# Side-chain lessons from a minibinder against a Demequina EIIB protein

The target was an EIIB component of the phosphotransferase system from Demequina, possibly a single domain of the protein. Its binding site combined a loop, a stretch of strand surface and a helix-borne arginine.

Target sequence: MAVEQTVLASAVIGLAGGVDNIVSAGRCLVRLRLRLVDPALADLDAIRALPGVSIAIRSAGELHVAPSAGLEELHATVAAVVASRS

Starting minibinder, 94 residues: HKPFSKRQKIIIKIIIKAFLKIFLKLGGEDEEEGKRAAKETKKFVKKNGLKGLSKKEIGNTMEVAFLLYEQLKDEGKSIDQLVDKVLKQLIKQQ

Structure prediction before any mutation:
């Protein structure tokens, strides 16, 4: 299951409360950062259970997700989906 | 990409422990305290001449330590247990 970050991106977006709940998608050294409209909609337990997710936390209105590998691809995919919504 | 040496793992553990102790001393609550702890840990590294890790590797170490502490803080783990988990996570990711 380490081949397709598009599957992981889709799952993270859905469990974060859907694309409309995501204000922006950033990253740090090891984590994807999603600023959320309503942080309570994020299902942290489900995100932590996803194959390919090592760590997930909720902090100051953001969802932080550290994937096991492929952060750059994950971030680019999520950012593209967020940017393309209308 | 190369595996961490035995010496590097020792330095990583020192950095993790220093970061977590400083973070908890500041309150251990949020990312702002984590940023302050990271800044103080970098000073600690420099002052004590801890060499053998790049700036990126030191930053990765503290970021994983912060994230794992936040995820595991309600599970009653000791600092030493957290240090071990952070080291294992760093090895797995790089």
């Amino acid at each position: 299951m380490a081949v397709e970050q598009t599957v992981l991106a889709s799952a993270v977006i859905g469990l974060a409360g859907g694309v409309d709940n995501i204000v922006s998608a950033g990253r740090c050294l090891v984590r994807l950062r999603l600023r959320l409209v309503d942080p309570a909609l994020a299902d942290l337990d489900a995100i932590r259970a996803l194959p390919g997710v090592s760590i997930a936390i909720r902090s100051a209105g953001e969802l932080h997700v550290a994937p096991s590998a492929g952060l750059e691809e994950l971030h680019a995919t999520v950012a593209a989906v967020v940017a393309s919504r209308s | 990409h190369k595996p961490f040496s035995k010496r590097q793992k020792i330095i990583i553990k020192i950095i993790i422990k220093a970061f977590l102790k400083i973070f908890l001393k500041l309150g251990g609550e949020d990312e702002e305290e984590g940023k302050r702890a990271a800044k103080e840990t970098k000073k600690f590294v420099k002052k004590n001449g801890l060499k053998g890790l790049s700036k990126k590797e030191i930053g990765n170490t503290m970021e994983v330590a912060f994230l794992l502490y936040e995820q595991l803080k309600d599970e009653g783990k000791s600092i030493d247990q957290l240090v071990d988990k952070v080291l294992k996570q760093l090895i797995k990711q790089q």

All structures and outcomes described here are a model's predictions and have not been verified by experiment.

On the target, the loop presented Cys28, Leu29, Val30 and Arg31, while the strands offered hydrophobic Ile55 and Ile57. The binder's third helix supplied most of the starting contacts, from Glu63 at the loop to Gln71 at target Arg48, with additions from its second and fourth helices. Each trial made one binder mutation in the best design so far, called the incumbent, and was judged against that design.

## Trial 1: Glu63→Val

Glu63→Val, in the third helix, was predicted to diminish binding. The glutamate had hydrogen-bonded to the backbone of target Leu29 and Val30, formed a salt bridge with target Arg31, and packed against all three. Valine's side chain cannot make those polar interactions, which may be why the variant had no reliable placement on the target.

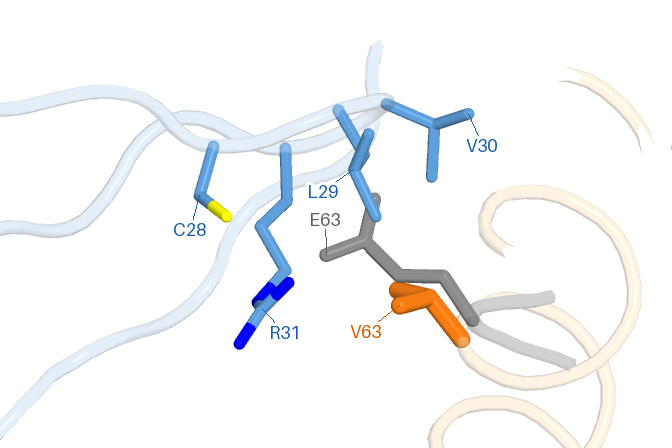
Glu63→Val, with the old side chain in gray, the new one in orange, and target Cys28, Leu29, Val30 and Arg31 in blue. These views use one predicted model apiece and draw its polar contacts as dashes; some don't hold up in repeat predictions, and the text doesn't count them.

## Trial 2: Gly59→Glu

The Gly59→Glu variant underperformed in silico. This third-helix glycine had only grazed target Leu29, and with glutamate the binding geometry became uncertain. A larger, charged group may fit poorly beside that leucine.

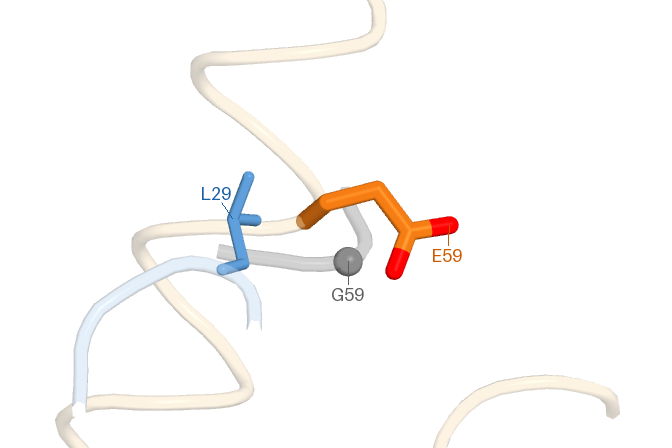
Gly59→Glu beside target Leu29.

## Trial 3: Glu70→Lys

Glu70→Lys left predicted binding essentially unchanged and was not kept. Both side chains lay against target Ile57 from the third helix. That contact probably relied on their shared hydrocarbon stem, making the charge at the tip unimportant.

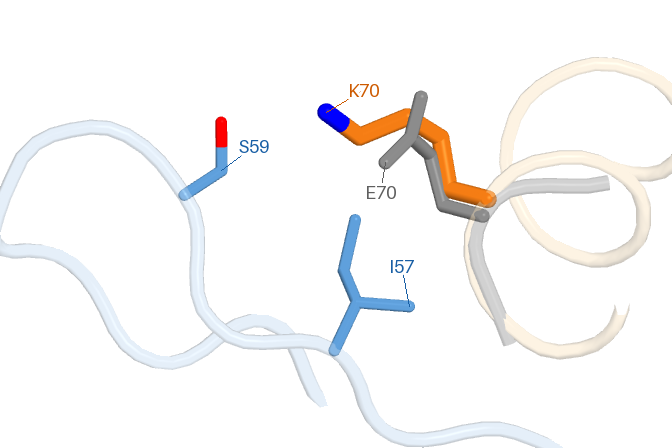
Glu70→Lys with target Ile57 and Ser59.

## Trial 4: Leu67→Val

Leu67→Val was predicted to destabilize the complex severely. From the third helix, leucine had spanned the target's loop and strands, touching Arg31, Ile55 and Ile57. The variant could not be placed with confidence. Valine is also hydrophobic, but it may be too short to cover that span, and it favors helices less.

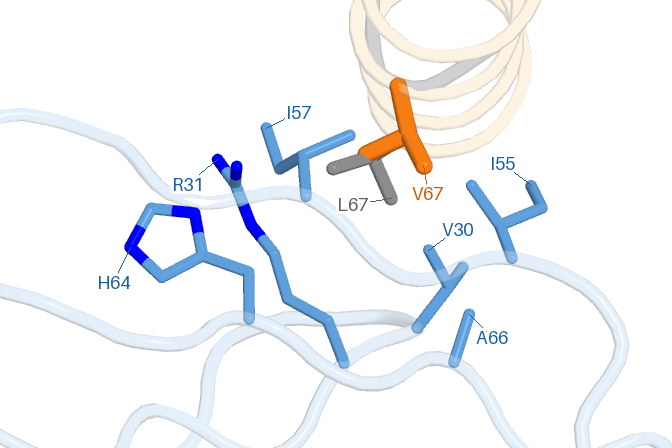
Leu67→Val, overlaid on the incumbent's pose, near target Arg31, Ile55 and Ile57.

## Trial 5: Gln93→Glu

With Gln93→Glu in the fourth helix, the design was predicted to bind far worse. Glutamine had hydrogen-bonded to the backbone of target Pro67, whereas the variant found no dependable arrangement. A proline backbone can accept a hydrogen bond but cannot donate one, so a carboxylate is probably a poor partner.

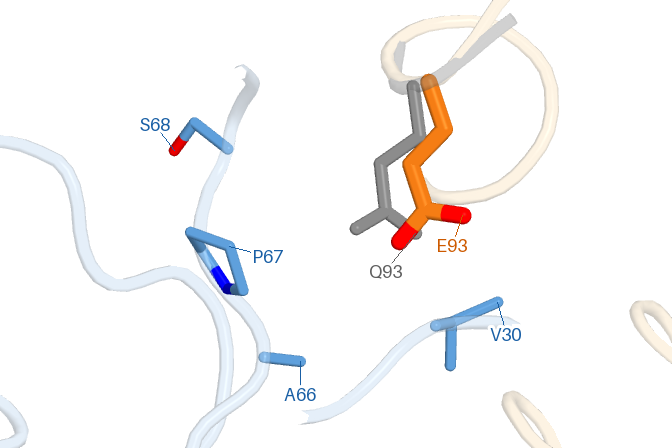
Gln93→Glu, superimposed on the incumbent's pose, with target Val30, Ala66, Pro67 and Ser68.

## Trial 6: Leu68→Ile

Leu68→Ile underperformed badly in silico. This third-helix leucine had rested against target Ile55, and its isomer left the docking unresolved. Isoleucine branches closer to the backbone, which could disturb local packing even though size and hydrophobicity hardly change.

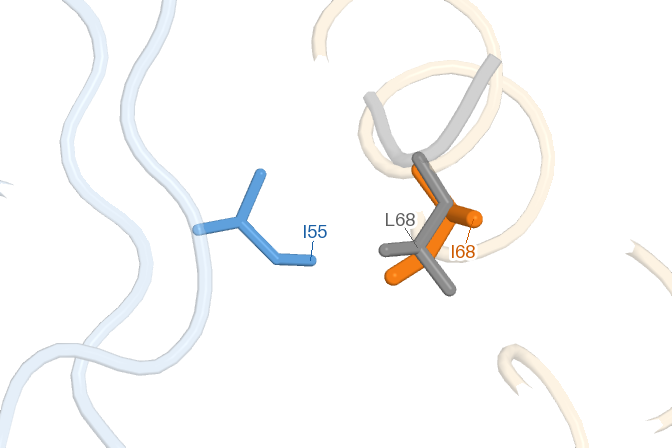
Leu68→Ile next to target Ile55.

## Trial 7: Leu68→Asp

At the same position, Leu68→Asp was predicted to diminish binding sharply. A short, charged side chain replaced the nonpolar partner of target Ile55, and no trustworthy complex emerged. Together with the isoleucine result, this suggested that both shape and hydrophobicity matter here.

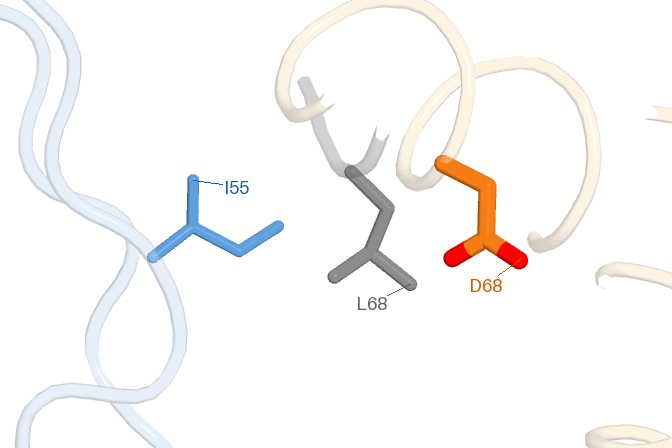
Leu68→Asp next to target Ile55.

## Trial 8: Leu67→Phe

The Leu67→Phe variant was predicted to bind much worse. Leucine's fit among target Arg31, Ile55 and Ile57 gave way to an uncertain binding mode. A rigid ring may be too bulky for a space that valine seemed too small to fill.

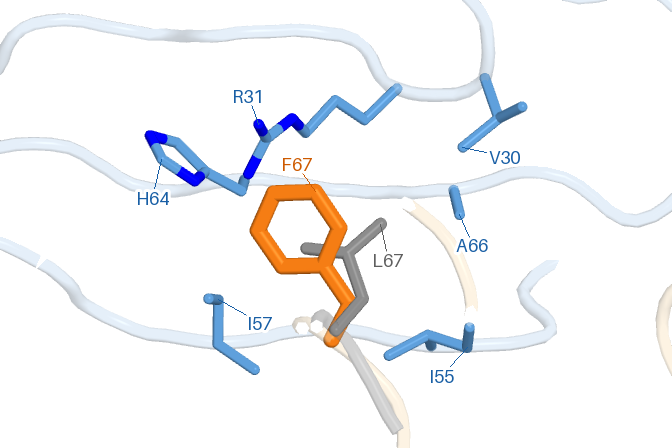
Leu67→Phe, laid onto the incumbent's pose, among target Arg31, Ile55 and Ile57.

## Trial 9: Gln71→Phe

Gln71→Phe, in the third helix, was predicted to destabilize the complex greatly. Glutamine had hydrogen-bonded to target Arg48 and the backbone of target Ala56, while lying against Arg48 and Ile55. The variant's position was unclear, plausibly because a phenyl ring cannot replace those hydrogen bonds.

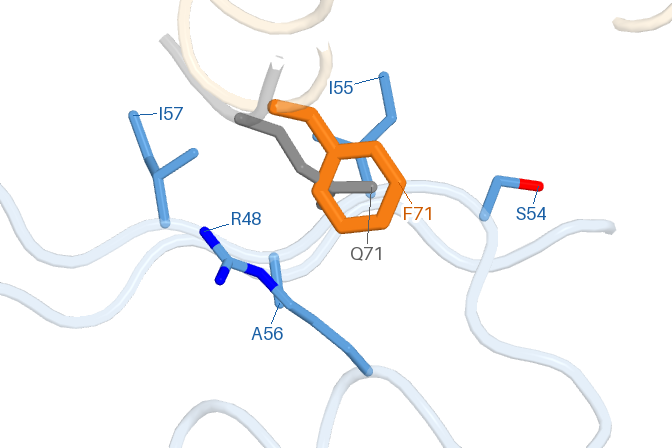
Gln71→Phe with target Arg48, Ile55 and Ala56.

## Trial 10: Lys56→Gly

In silico, Lys56→Gly underperformed by a wide margin. The lysine had made no consistent contact with the target, and the variant had no reliable placement, so contacts do not explain the result. Glycine's flexibility may have loosened the third helix, where this residue sits.

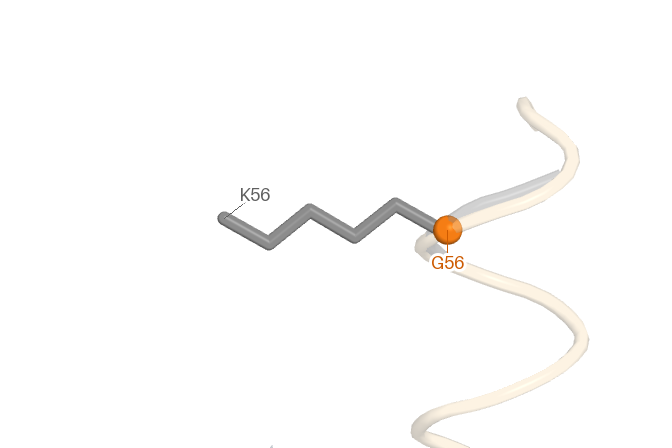
Lys56→Gly, overlaid on the incumbent's pose, with no target residue near enough to draw.

## Trial 11: Leu67→Asp

Leu67→Asp was predicted to diminish binding drastically. Leucine had packed against target Arg31, Ile55 and Ile57, and no convincing arrangement replaced that one. Any attraction to the arginine was probably outweighed by lost packing and the cost of placing a charge beside the isoleucines.

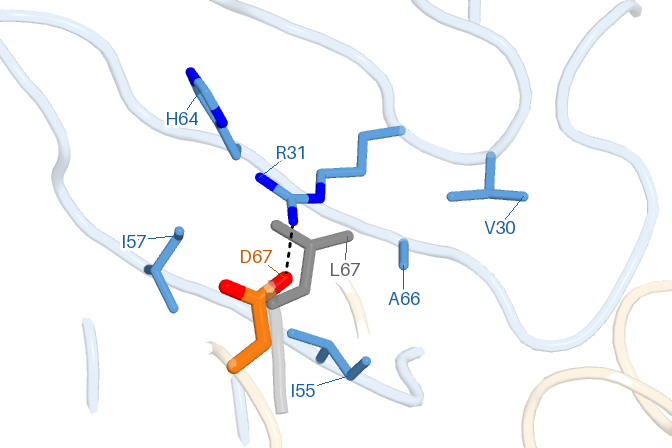
Leu67→Asp near target Arg31, Ile55 and Ile57.

## Trial 12: Glu63→Pro

The design carrying Glu63→Pro was predicted to bind far worse. The mutation removed the carboxylate that had engaged target Leu29, Val30 and Arg31, leaving the complex poorly defined. Proline also disrupts helical hydrogen bonding, which could explain why it cost more than valine.

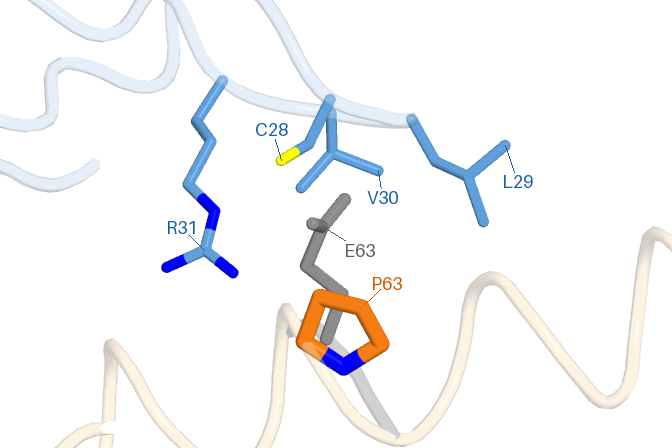
Glu63→Pro, superimposed on the incumbent's pose, beside target Cys28, Leu29, Val30 and Arg31.

## Trial 13: Asn60→Ala

Asn60→Ala was predicted to boost binding greatly, and this variant became the incumbent. Asparagine had packed against target Val30, while alanine only brushed Leu29 and Val30. Lighter contact alone does not explain the gain. Alanine may have steadied the third helix and avoided stripping water from a polar amide beside the hydrophobic loop residues.

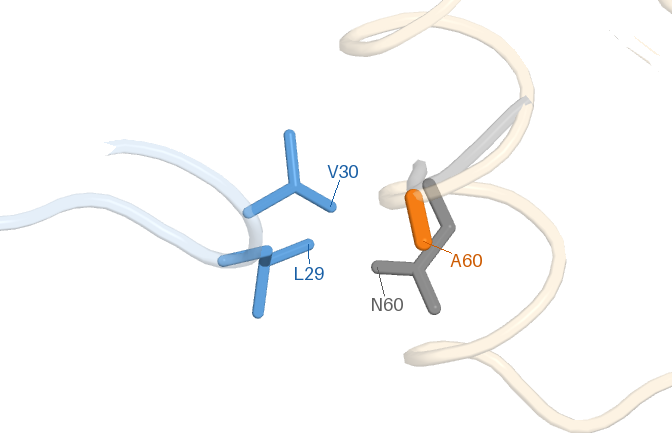
Asn60→Ala beside target Leu29 and Val30.

## Trial 14: Phe23→Tyr

Phe23→Tyr performed about as well as the new incumbent in silico and was not carried forward. Neither ring maintained contact with the target from this first-helix position, and the added hydroxyl was apparently tolerated.

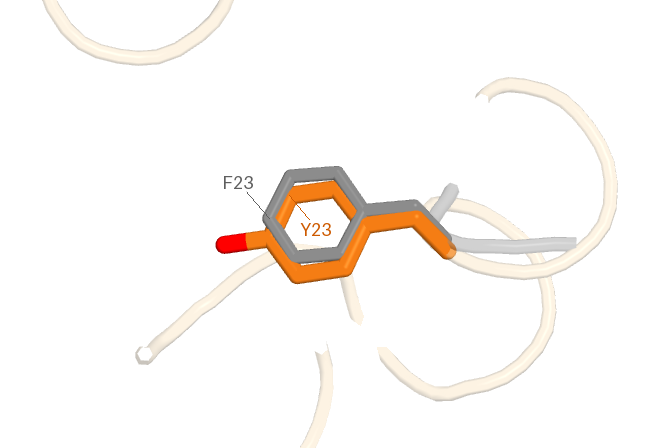
Phe23→Tyr, with no target residue close enough to show.

## Trial 15: Gln71→Phe

Repeated with Ala60 in place, Gln71→Phe was again predicted to bind far worse. This time the new contacts could be read: the ring lay against target Arg48, but the hydrogen bonds to Arg48 and Ala56 were gone, as was the packing on Ile55. Touching the arginine seemed a poor substitute for glutamine's polar interactions.

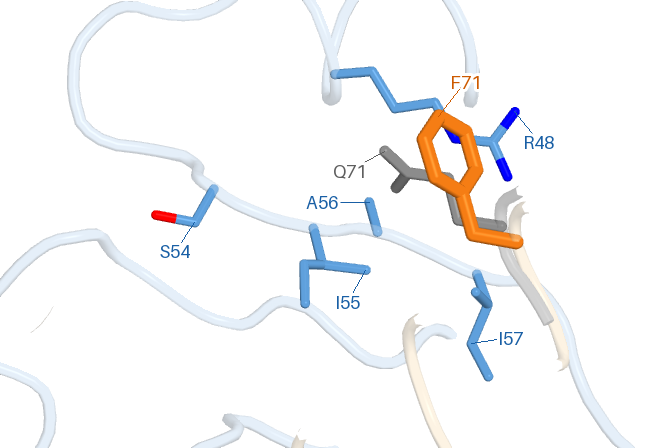
Gln71→Phe near target Arg48, Ser54, Ile55, Ala56 and Ile57.

## Trial 16: Gln93→Met

Gln93→Met was predicted to stabilize the complex and joined Ala60 in the incumbent. The hydrogen bond to the backbone of target Pro67 gave way to glancing contacts with target Val30, Ser54, Ala66, Pro67 and Ser68. A flexible, nonpolar chain may suit this partly hydrophobic patch. Since the hydrogen bond was dispensable, glutamate's earlier penalty more likely came from its charge.

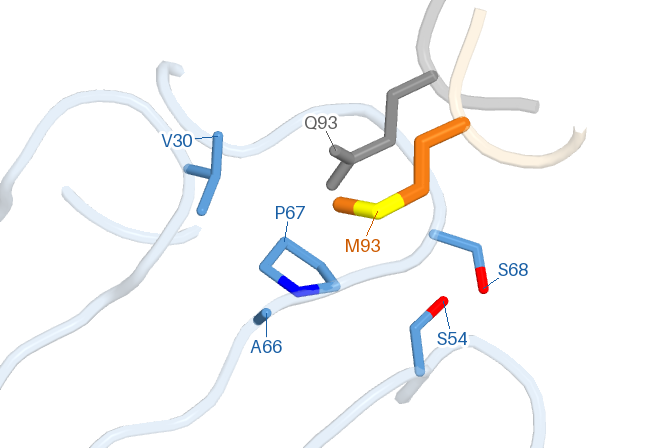
Gln93→Met among target Val30, Ser54, Ala66, Pro67 and Ser68.

## Trial 17: Glu31→Ser

Glu31→Ser, in the second helix, made little difference to predicted binding, so glutamate stayed. Salt bridges to target Arg31 and Arg33 disappeared, but so did a close approach to the like-charged target Glu62. Serine made a backbone hydrogen bond with target Ser59, while binder Phe66 and Leu67 gained packing against target Ile57 and His64, respectively. These losses and gains may have cancelled.

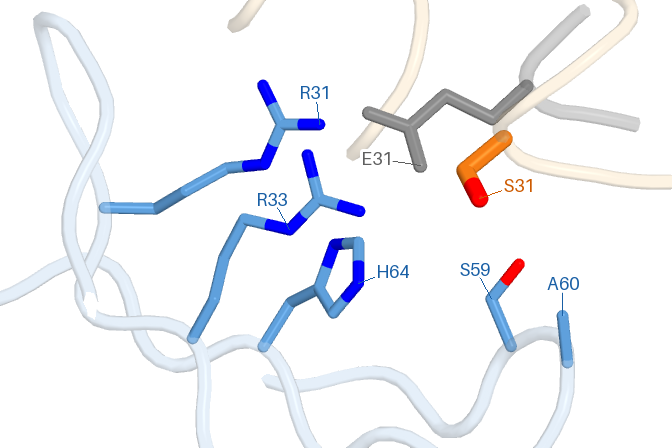
Glu31→Ser with target Arg31, Arg33, Ser59 and His64.

## Trial 18: Glu63→Asp

Glu63→Asp was predicted to destabilize the complex severely. In this incumbent, glutamate had packed along the target loop from Cys28 to Arg31 and hydrogen-bonded to the backbone of Leu29 and Val30. Aspartate kept the Val30 contact and formed a salt bridge with Arg31, but lost the backbone bonds. Being one carbon shorter, it probably could not reach those backbone groups.

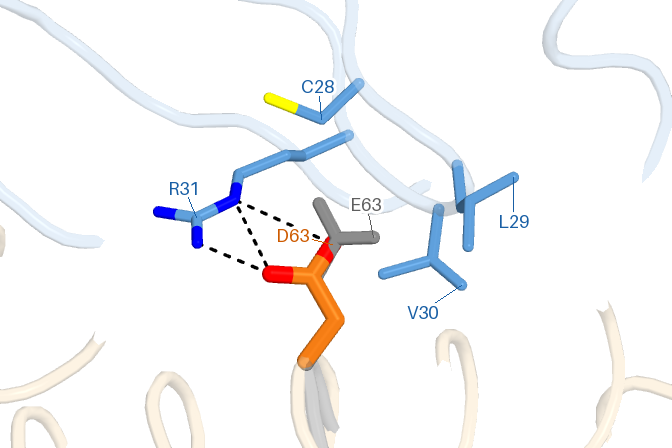
Glu63→Asp beside target Cys28, Leu29, Val30 and Arg31.

## Trial 19: Gln89→Val

Gln89→Val, in the fourth helix, outperformed the incumbent in silico and was kept. Glutamine's hydrogen bond to target Ser54 was replaced by faint contact with Ser54 and Ile55. Elsewhere, binder Met93 settled against target Val30 and Ser68, while binder Glu63 and Phe66 lost their packing on target Cys28 and Arg31, respectively. The benefit may therefore have come indirectly, through better seating of the methionine.

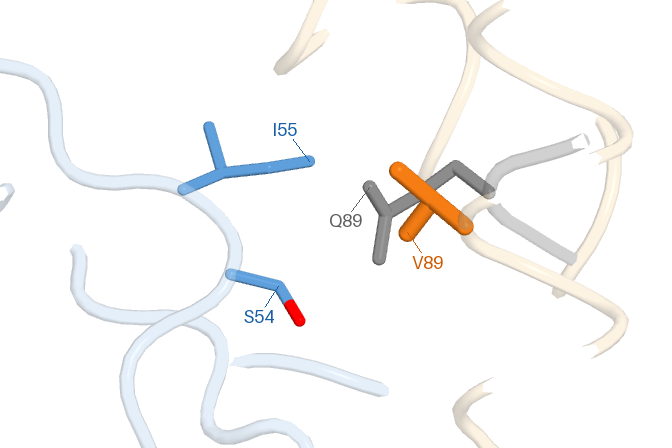
Gln89→Val near target Ser54 and Ile55.

## The best design

The final incumbent combined Asn60→Ala, Gln93→Met and Gln89→Val. It was predicted to bind far better than the starting design, with a confidently modelled interface.

Final sequence: HKPFSKRQKIIIKIIIKAFLKIFLKLGGEDEEEGKRAAKETKKFVKKNGLKGLSKKEIGATMEVAFLLYEQLKDEGKSIDQLVDKVLKVLIKMQ

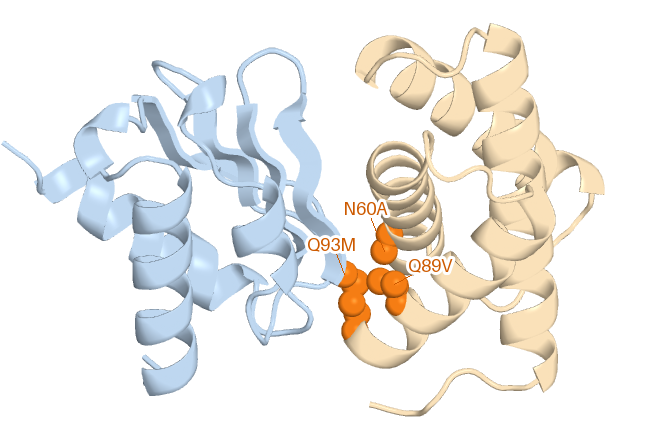
The whole final complex, with the target in pale blue, the binder in pale orange, and side chains that differ from the start as orange spheres.

## What this target wants from a binder

The predictions favored a helix with a hydrophobic center between polar anchors. At one end, binder Glu63 supplied a carboxylate long enough to reach the target loop's backbone, and valine, proline and aspartate all underperformed there. At the other, binder Gln71 supplied an amide for target Arg48 and the Ala56 backbone, a role phenylalanine did not fill. Between them, leucine was preferred at binder position 67, against target Arg31, Ile55 and Ile57, and at position 68, against Ile55.

Around this core, the predictions favored nonpolar binder residues over amides: a small alanine at 60, valine at 89 and methionine at 93, even at the expense of hydrogen bonds. Binder positions 23, 31 and 70 each tolerated the one substitution tried.

The modelled results argued against reshaping or charging the central leucines, adding negative charge at binder positions 59 or 93, and introducing helix-weakening residues such as glycine at 56 or proline at 63.